# Nanobody mutations against NADPH-dependent 7-cyano-7-deazaguanine reductase

The target was NADPH-dependent 7-cyano-7-deazaguanine reductase from an Actinomycetes bacterium.

Target sequence: MLETLENRFQGRDYLVELGAPEFTSICPLTDAPDFGELTIRYVPGEKLFELKSLRDYLTSFRERKILQEEVVNEVLERLVADGAPRFVEVEGEFAARGGMTTRVVASAGELPDSWISD

Starting nanobody (VHH), numbered sequentially rather than by an antibody scheme: QVQLQESGGGLVQPGGSLRLSCAASGSISSIKAVGWYRQPPGKQREWVATILRDGIIHYADSVKGRFAISRDNAKNTVYLQMNDLKPEDTAVYYCNARNLRSESWGQGTQVTVSS

Predicted starting complex, target first:
Amino acid sequence: MLETLENRFQGRDYLVELGAPEFTSICPLTDAPDFGELTIRYVPGEKLFELKSLRDYLTSFRERKILQEEVVNEVLERLVADGAPRFVEVEGEFAARGGMTTRVVASAGELPDSWISD
Amino acid sequence: QVQLQESGGGLVQPGGSLRLSCAASGSISSIKAVGWYRQPPGKQREWVATILRDGIIHYADSVKGRFAISRDNAKNTVYLQMNDLKPEDTAVYYCNARNLRSESWGQGTQVTVSS
């Protein structure tokens, strides 16, 4: 369960962007490590994610056998469940393998209308 | 893109040891993963070991306890210490460097374990 802090600016729409440039997990098909960078963007509701707890959660994937697509979606679901953000997006960029790279993006909730144009 | 050069391969009897070296043309301290793969005769290339930038190490089950990967950032070199070698370890061994958007391979070095 992710730890959270009170959002003191609930009447204001603002974006928090968090980066995890050293993300790693284990490929379930080959047992070799997978690695990449995660970017989390969210518009807070009542809560902010506490960074040490979030870092520890992401680090817990280091020994997990899990597909890259599943990583991004599992992290998204956890953020929704524990932080109840108004909007959240998880993007994973995963290292080249055999000349191909993988980018996975998943989101929940809605951005403020004034931010969506253009 | 970093260039990689393997060395240290050769002929060895079962139970013997070899140390492979992988020299990089640039700094390895910024590379997210450096590792070793091997291609046995008539088989596809398979993963052996990886050392991540933060120092975490992973091994394939077939080599755990016998092989040790290490790196020397000052020399821009990664090593594979291979102990208790078996005939099934016979392969061309390749060094591999991976960053988010790039992957580099060495030319390979032959390891032959023969009684």

All structures and outcomes were computed, not measured, with each effect drawn from a comparison of predicted interfaces.

## 1. K32L + E103S

Computed binding went down sharply with K32L + E103S relative to the starting design, the first incumbent. In CDR1, K32 had formed a salt bridge with target E37, lain against F35 and hydrogen-bonded to the P21 backbone. In CDR3, E103 had hydrogen-bonded to the backbone of target G98. Leucine cannot make lysine's polar contacts, and serine has less reach than glutamate, so either mutation could have contributed. The design could not be placed reliably on the target.

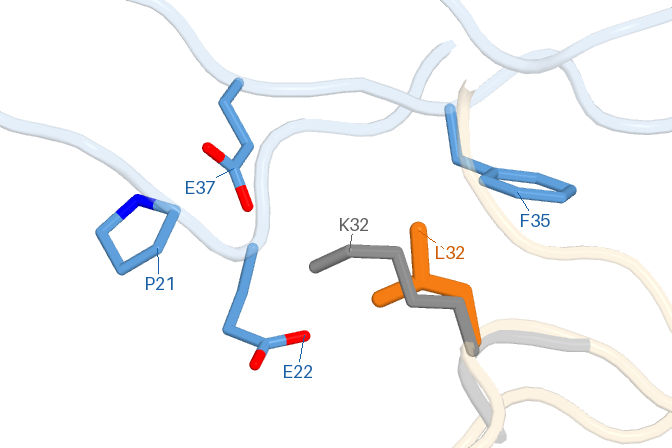
K32L laid onto the incumbent's pose near target P21, E22, F35 and E37, with the old side chain gray, the new one orange and target residues blue. These views use one predicted model apiece and draw its polar contacts as dashes; the description keeps to bonds found in a majority of the models.

## 2. D54F

D54F was predicted to be strongly deleterious. The CDR2 aspartate had paired with R62 on a target helix, and no dependable binding mode emerged for its replacement. Phenylalanine removed the charge and added a large, rigid ring, which may have been hard to accommodate there.

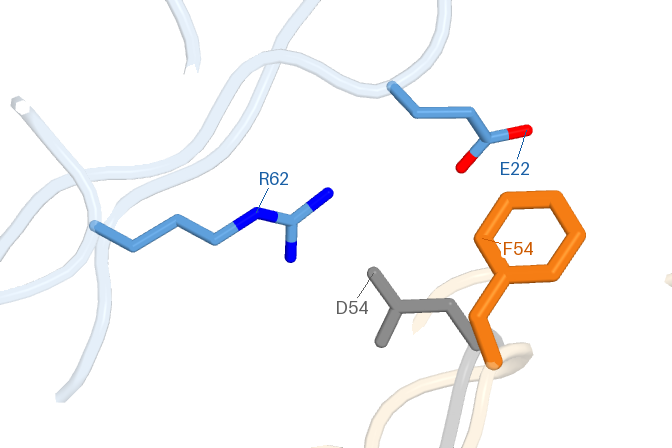
D54F laid onto the incumbent's pose, with target E22 and R62.

## 3. E103R

The modelled interface deteriorated with E103R. The glutamate had accepted a hydrogen bond from the backbone of target G98, a role that arginine's side chain cannot fill. A positive charge might also have been unwelcome near target R97, although the new complex was too uncertain to confirm this.

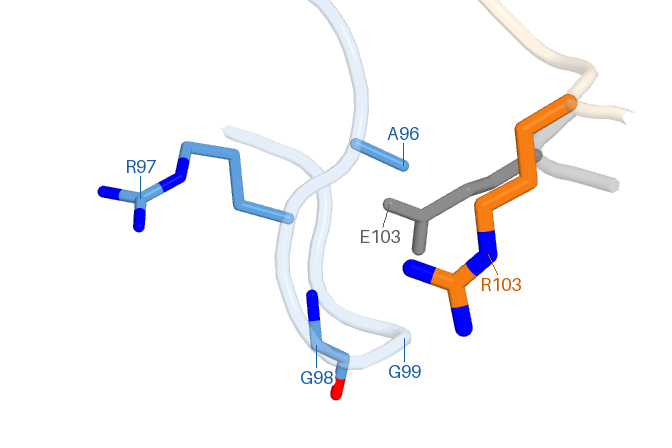
E103R beside target A96, R97, G98 and G99.

## 4. L100Y

L100Y was expected to hurt binding. In CDR3, L100 had nestled against target G36, E37, F94 and A95 while its backbone hydrogen-bonded to that of A96. The tyrosine's contacts could not be established, but its larger ring plausibly fitted poorly where leucine had met both strand and loop residues.

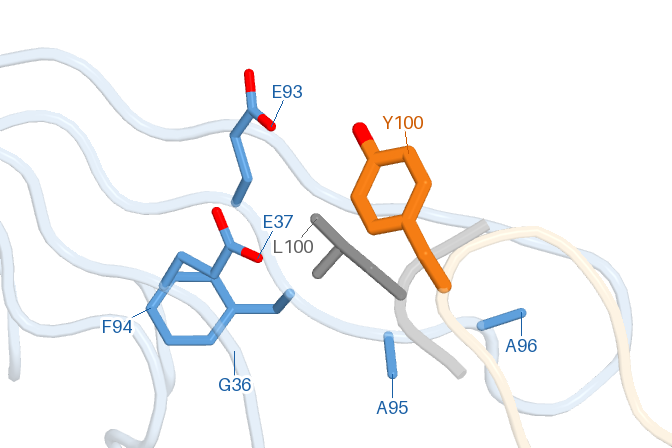
L100Y among target G36, E37, E93, F94, A95 and A96.

## 5. H58D

With H58D, computed binding went down. The CDR2 histidine had rested on target I26 and P33, both nonpolar. Burying a carboxylate against such a patch costs hydration and offers little in return, a likely explanation even though the design's position remained unresolved.

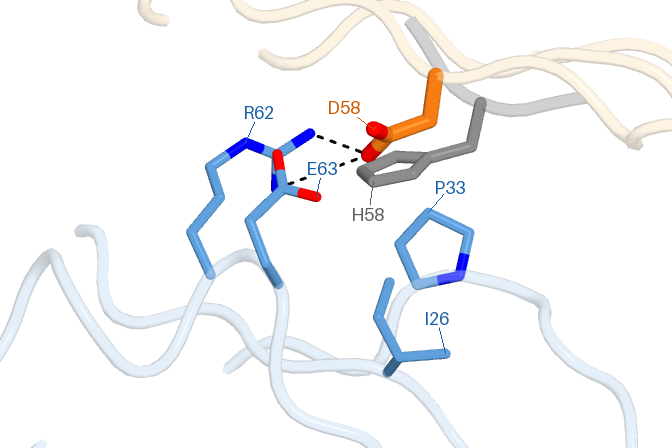
H58D with target I26, P33, R62 and E63.

## 6. K32Y + R53Y

The pair K32Y + R53Y was predicted to be deleterious. Binder K32 and R53 had formed salt bridges with target E37 and E22, respectively, and the mutant gave no trustworthy complex. Neutral rings probably suited this acidic surface less well, but the two mutations' effects could not be separated.

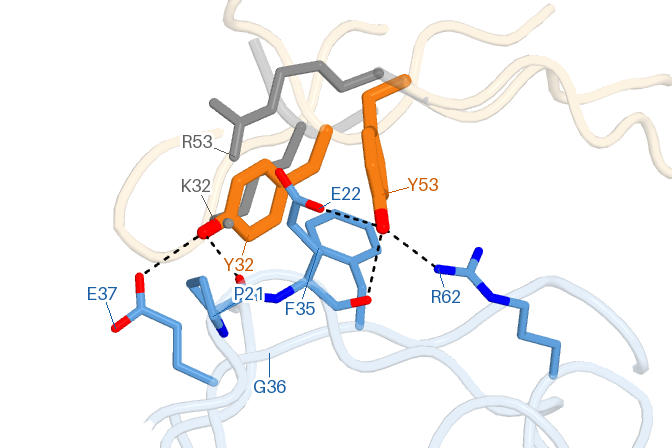
K32Y + R53Y with target P21, E22, F35, G36, E37 and R62.

## 7. D54N + N99G

D54N + N99G left computed binding about level, and the incumbent stayed. Binder N54 only grazed target E22 and R62, giving up the aspartate's salt bridge. Binder N99 had made only marginal contacts, whereas G99 formed a main-chain hydrogen bond with target A96.

Elsewhere, binder I56 settled against target R62, binder K32 stopped packing against target E37, and binder R53 lost its salt bridge to target E22. The gains and losses appeared to cancel.

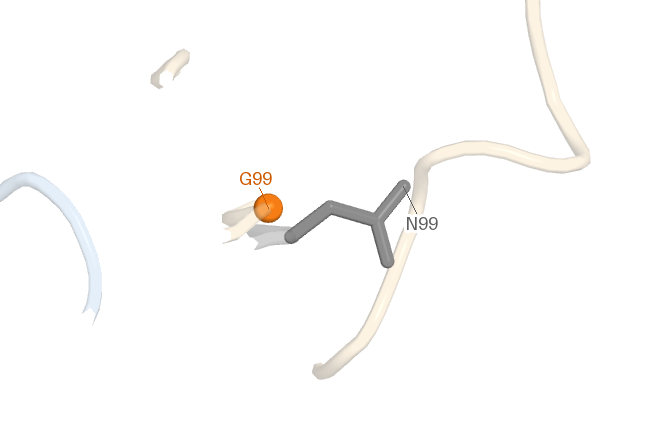
N99G, with no target residue near enough to be drawn.

## 8. V34L + D54N

V34L + D54N was predicted to be neutral and was not kept. Neither valine nor leucine at binder position 34 touched the target consistently. N54 again gave up the salt bridge to target R62, which gained contact with binder I56, while binder K32 lost its packing against target E37. The charge at position 54 thus seemed dispensable, perhaps because the new packing compensated.

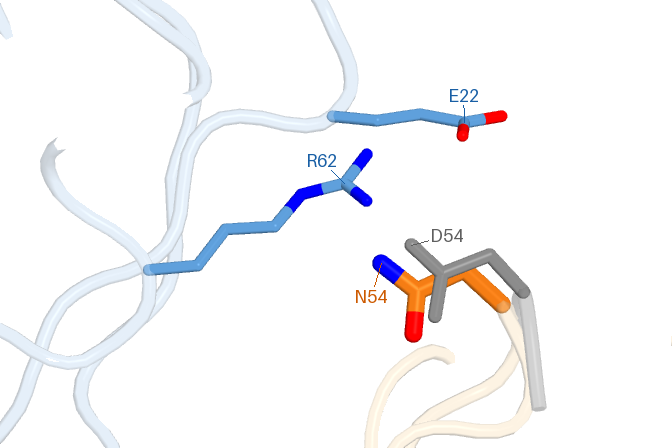
D54N with target E22 and R62.

## 9. D54I + N99Y

Combining D54I + N99Y made the modelled interface deteriorate. Isoleucine put a branched, nonpolar side chain in place of the partner of target R62. Tyrosine added bulk where binder N99 had only brushed target F35, A95 and A96. Crowding at either site was possible, but without a reliable structure the cause remained open.

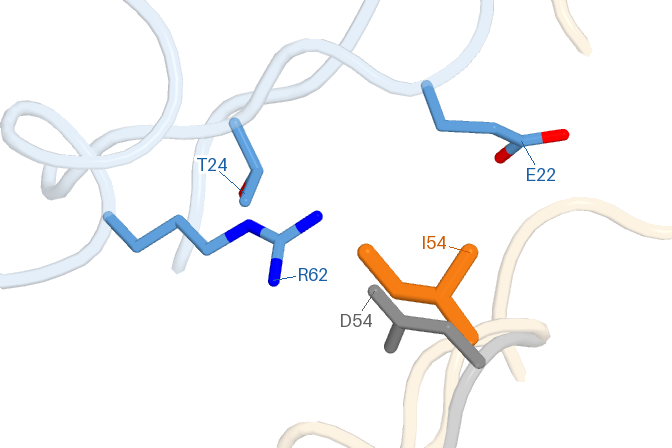
D54I with target E22, T24 and R62.

## 10. T50P + R53N

T50P + R53N was expected to hurt badly. Binder T50 had leaned on target P33, and binder R53 had paired with target E22. The mutant's contacts could not be assigned. Proline restricts the backbone and lacks an amide hydrogen, so it may have distorted the strand leading into CDR2, although it was not tested alone.

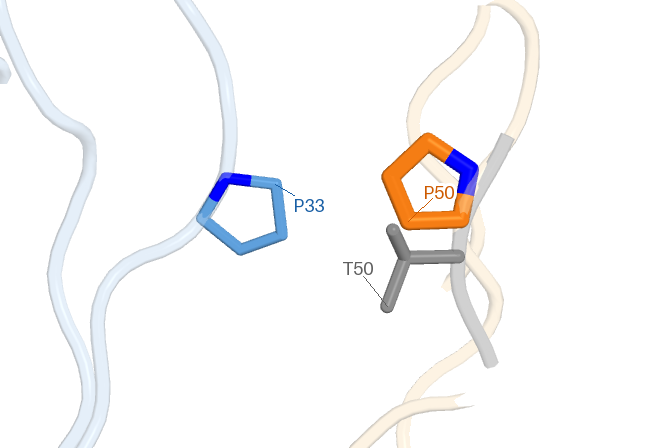
T50P beside target P33.

## 11. D54G + L100Y

Computed binding dropped steeply for D54G + L100Y. The mutations removed the salt bridge to target R62 and replaced the leucine seated against target G36, E37, F94 and A95, leaving no convincing arrangement. The loss exceeded that of L100Y alone, suggesting that glycine added a cost in this background, possibly by loosening CDR2.

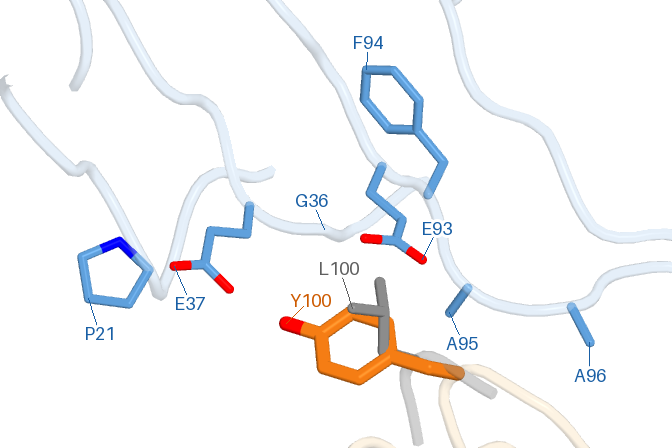
L100Y with target P21, G36, E37, E93, F94, A95 and A96.

## 12. D54L + R101H

The modelled interface held roughly steady with D54L + R101H, so the incumbent remained. Binder L54 lay against target E22 instead of pairing with R62. Binder R101 had skimmed target E93, A96 and T101, and histidine kept only the light touch on E93.

Binder K32 gained a salt bridge to target E22 and binder I56 met target R62, but binder L100 lost its main-chain bond to target A96. Position 54 could apparently tolerate a nonpolar residue, which pointed to shape as the problem with phenylalanine.

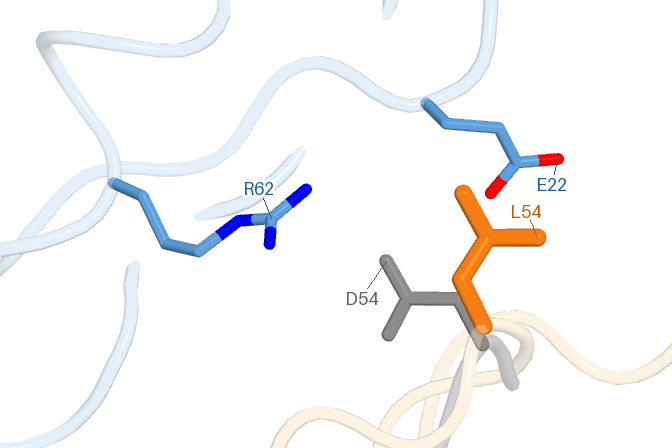
D54L with target E22 and R62.

## 13. K32R + I56G

Computed binding went up with K32R + I56G, and this design became the incumbent. Binder R32 preserved the lysine's contacts with target F35 and the P21 backbone, but packed and formed its salt bridge with target E22 instead of E37. Binder I56 had only grazed target R62, and G56 made no lasting contact.

Arginine's longer reach and broad, hydrogen-bonding guanidinium group may have suited the acidic side chains and accessible backbone here. Neither mutation was isolated, however, so the gain belonged to the pair.

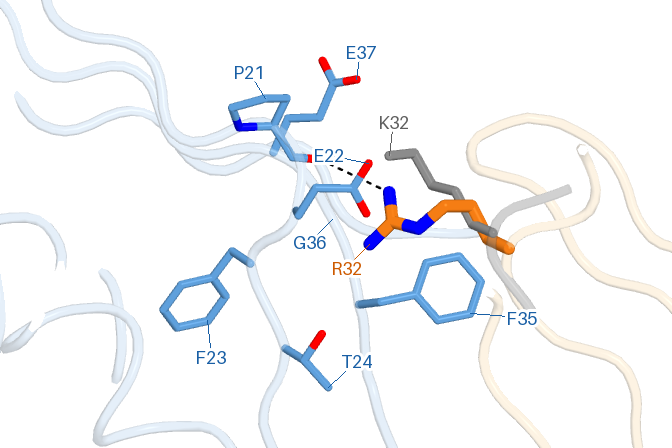
K32R with target P21, E22, F23, T24, F35, G36 and E37.

## 14. R53S

Against the new incumbent, R53S was predicted to be neutral, and it was not adopted. The arginine had formed a salt bridge with target E22, whereas serine had no consistent partner. Binder R32 also lost its bridge to E22. These charge pairs may have contributed little net energy, as is common when water competes for them.

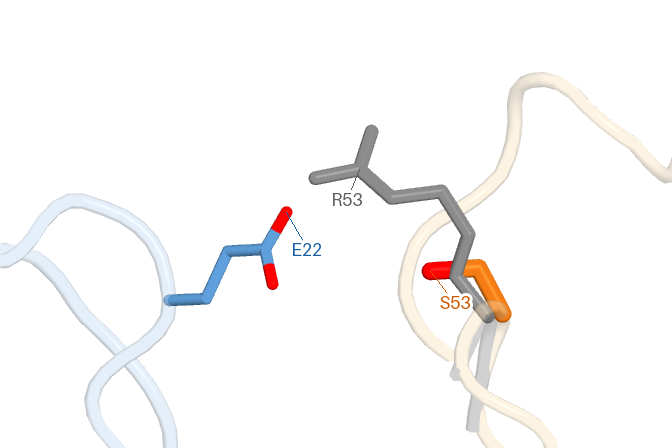
R53S beside target E22.

## 15. R53N

R53N was expected neither to help nor to hurt, and the incumbent stood. Like serine, asparagine made no steady contact, and target E22 lost its salt bridges to binder positions 53 and 32. This tolerance pointed toward T50P as the main problem in design 10, although that design had a different background.

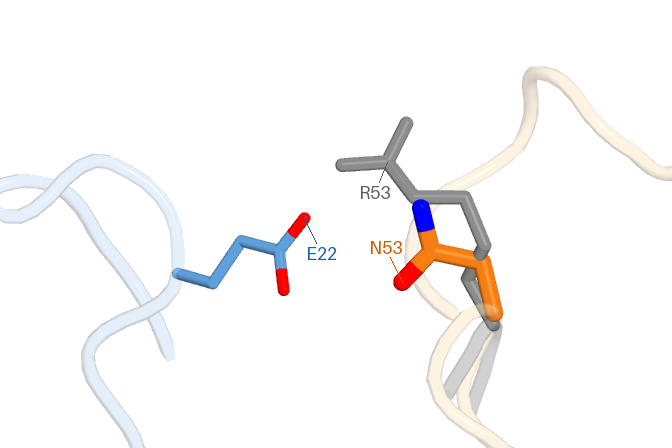
R53N beside target E22.

## 16. H58L

The modelled interface improved with H58L, which was carried forward alongside K32R + I56G. Histidine had rested on target I26 and P33, while leucine lay against P33 and R62. Other contacts shifted too. Binder R32 gained a hydrogen bond to the target E22 backbone, and binder T50 and L52 came against target F35. Binder T50 left target P33, and framework W47 left target D31.

Leucine probably matched the proline ring and the aliphatic stretch of target R62 well, letting CDR2 settle around F35. A preference for nonpolar packing also fitted the predicted loss with H58D.

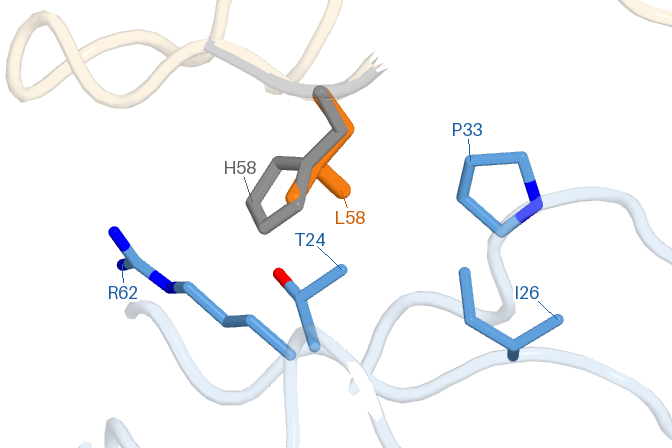
H58L, with the earlier binder laid onto the new pose, near target T24, I26, P33 and R62.

## 17. L52V + L58G

L52V + L58G was predicted to be highly deleterious and was discarded. Binder L52 had covered target T24, F35 and R62, and binder L58 had covered target P33 and R62. The mutant could not be positioned with confidence. Shortening one side chain and removing the other probably stripped away much of CDR2's nonpolar packing, though each mutation's share was unknown.

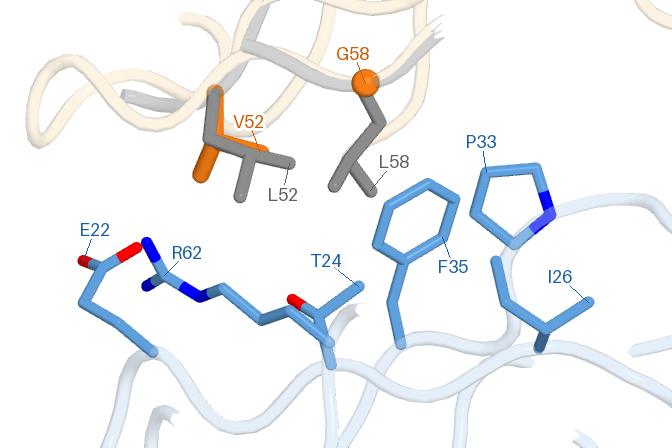
L52V + L58G laid onto the incumbent's pose, with target E22, T24, I26, P33, F35 and R62.

## Overall result and target preferences

The best design was design 16, carrying K32R + I56G + H58L. Its computed binding was far above that of the start, and its interface was predicted with moderate confidence.

Final sequence: QVQLQESGGGLVQPGGSLRLSCAASGSISSIRAVGWYRQPPGKQREWVATILRDGGILYADSVKGRFAISRDNAKNTVYLQMNDLKPEDTAVYYCNARNLRSESWGQGTQVTVSS

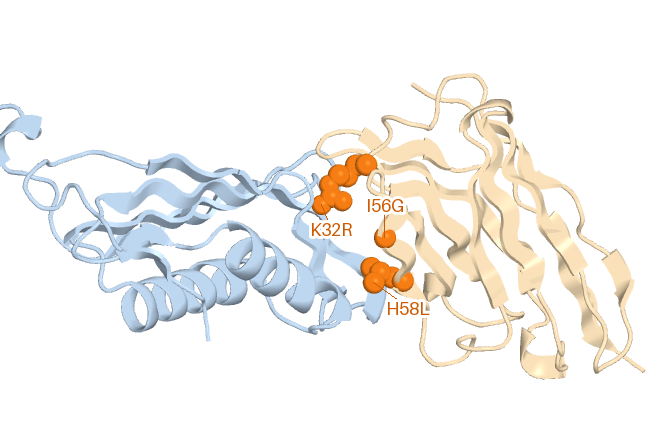
The whole final complex, with the target pale blue, the binder pale orange and side chains that differ from the start as orange spheres.

The predictions favored a binder that surrounded target F35, using R32, A33, T50, L52 and R98. Leucines suited the nearby nonpolar sites: L52 against target T24, F35 and R62, L58 against target P33 and R62, and L100 against target G36, E37, F94 and A95. Framework W47 covered target A32 and P33, while binder R98 and L100 hydrogen-bonded to the target A96 backbone.

At binder position 32, the predictions favored a long, positive hydrogen-bond donor. Arginine, introduced together with G56, ultimately paired with target E22 and bonded to T24 and the backbones of P21, E22, F23 and G36. Binder R53, D54 and R101 formed salt bridges with target E22, R62 and E93, respectively, but each had tolerated some replacement in earlier backgrounds.

The predictions disfavored phenylalanine at binder position 54, tyrosine at 100, aspartate at 58 and arginine at 103. On the weaker evidence of paired mutations, they also argued against removing the charge at 32, placing proline at 50, or shrinking the leucines at 52 and 58.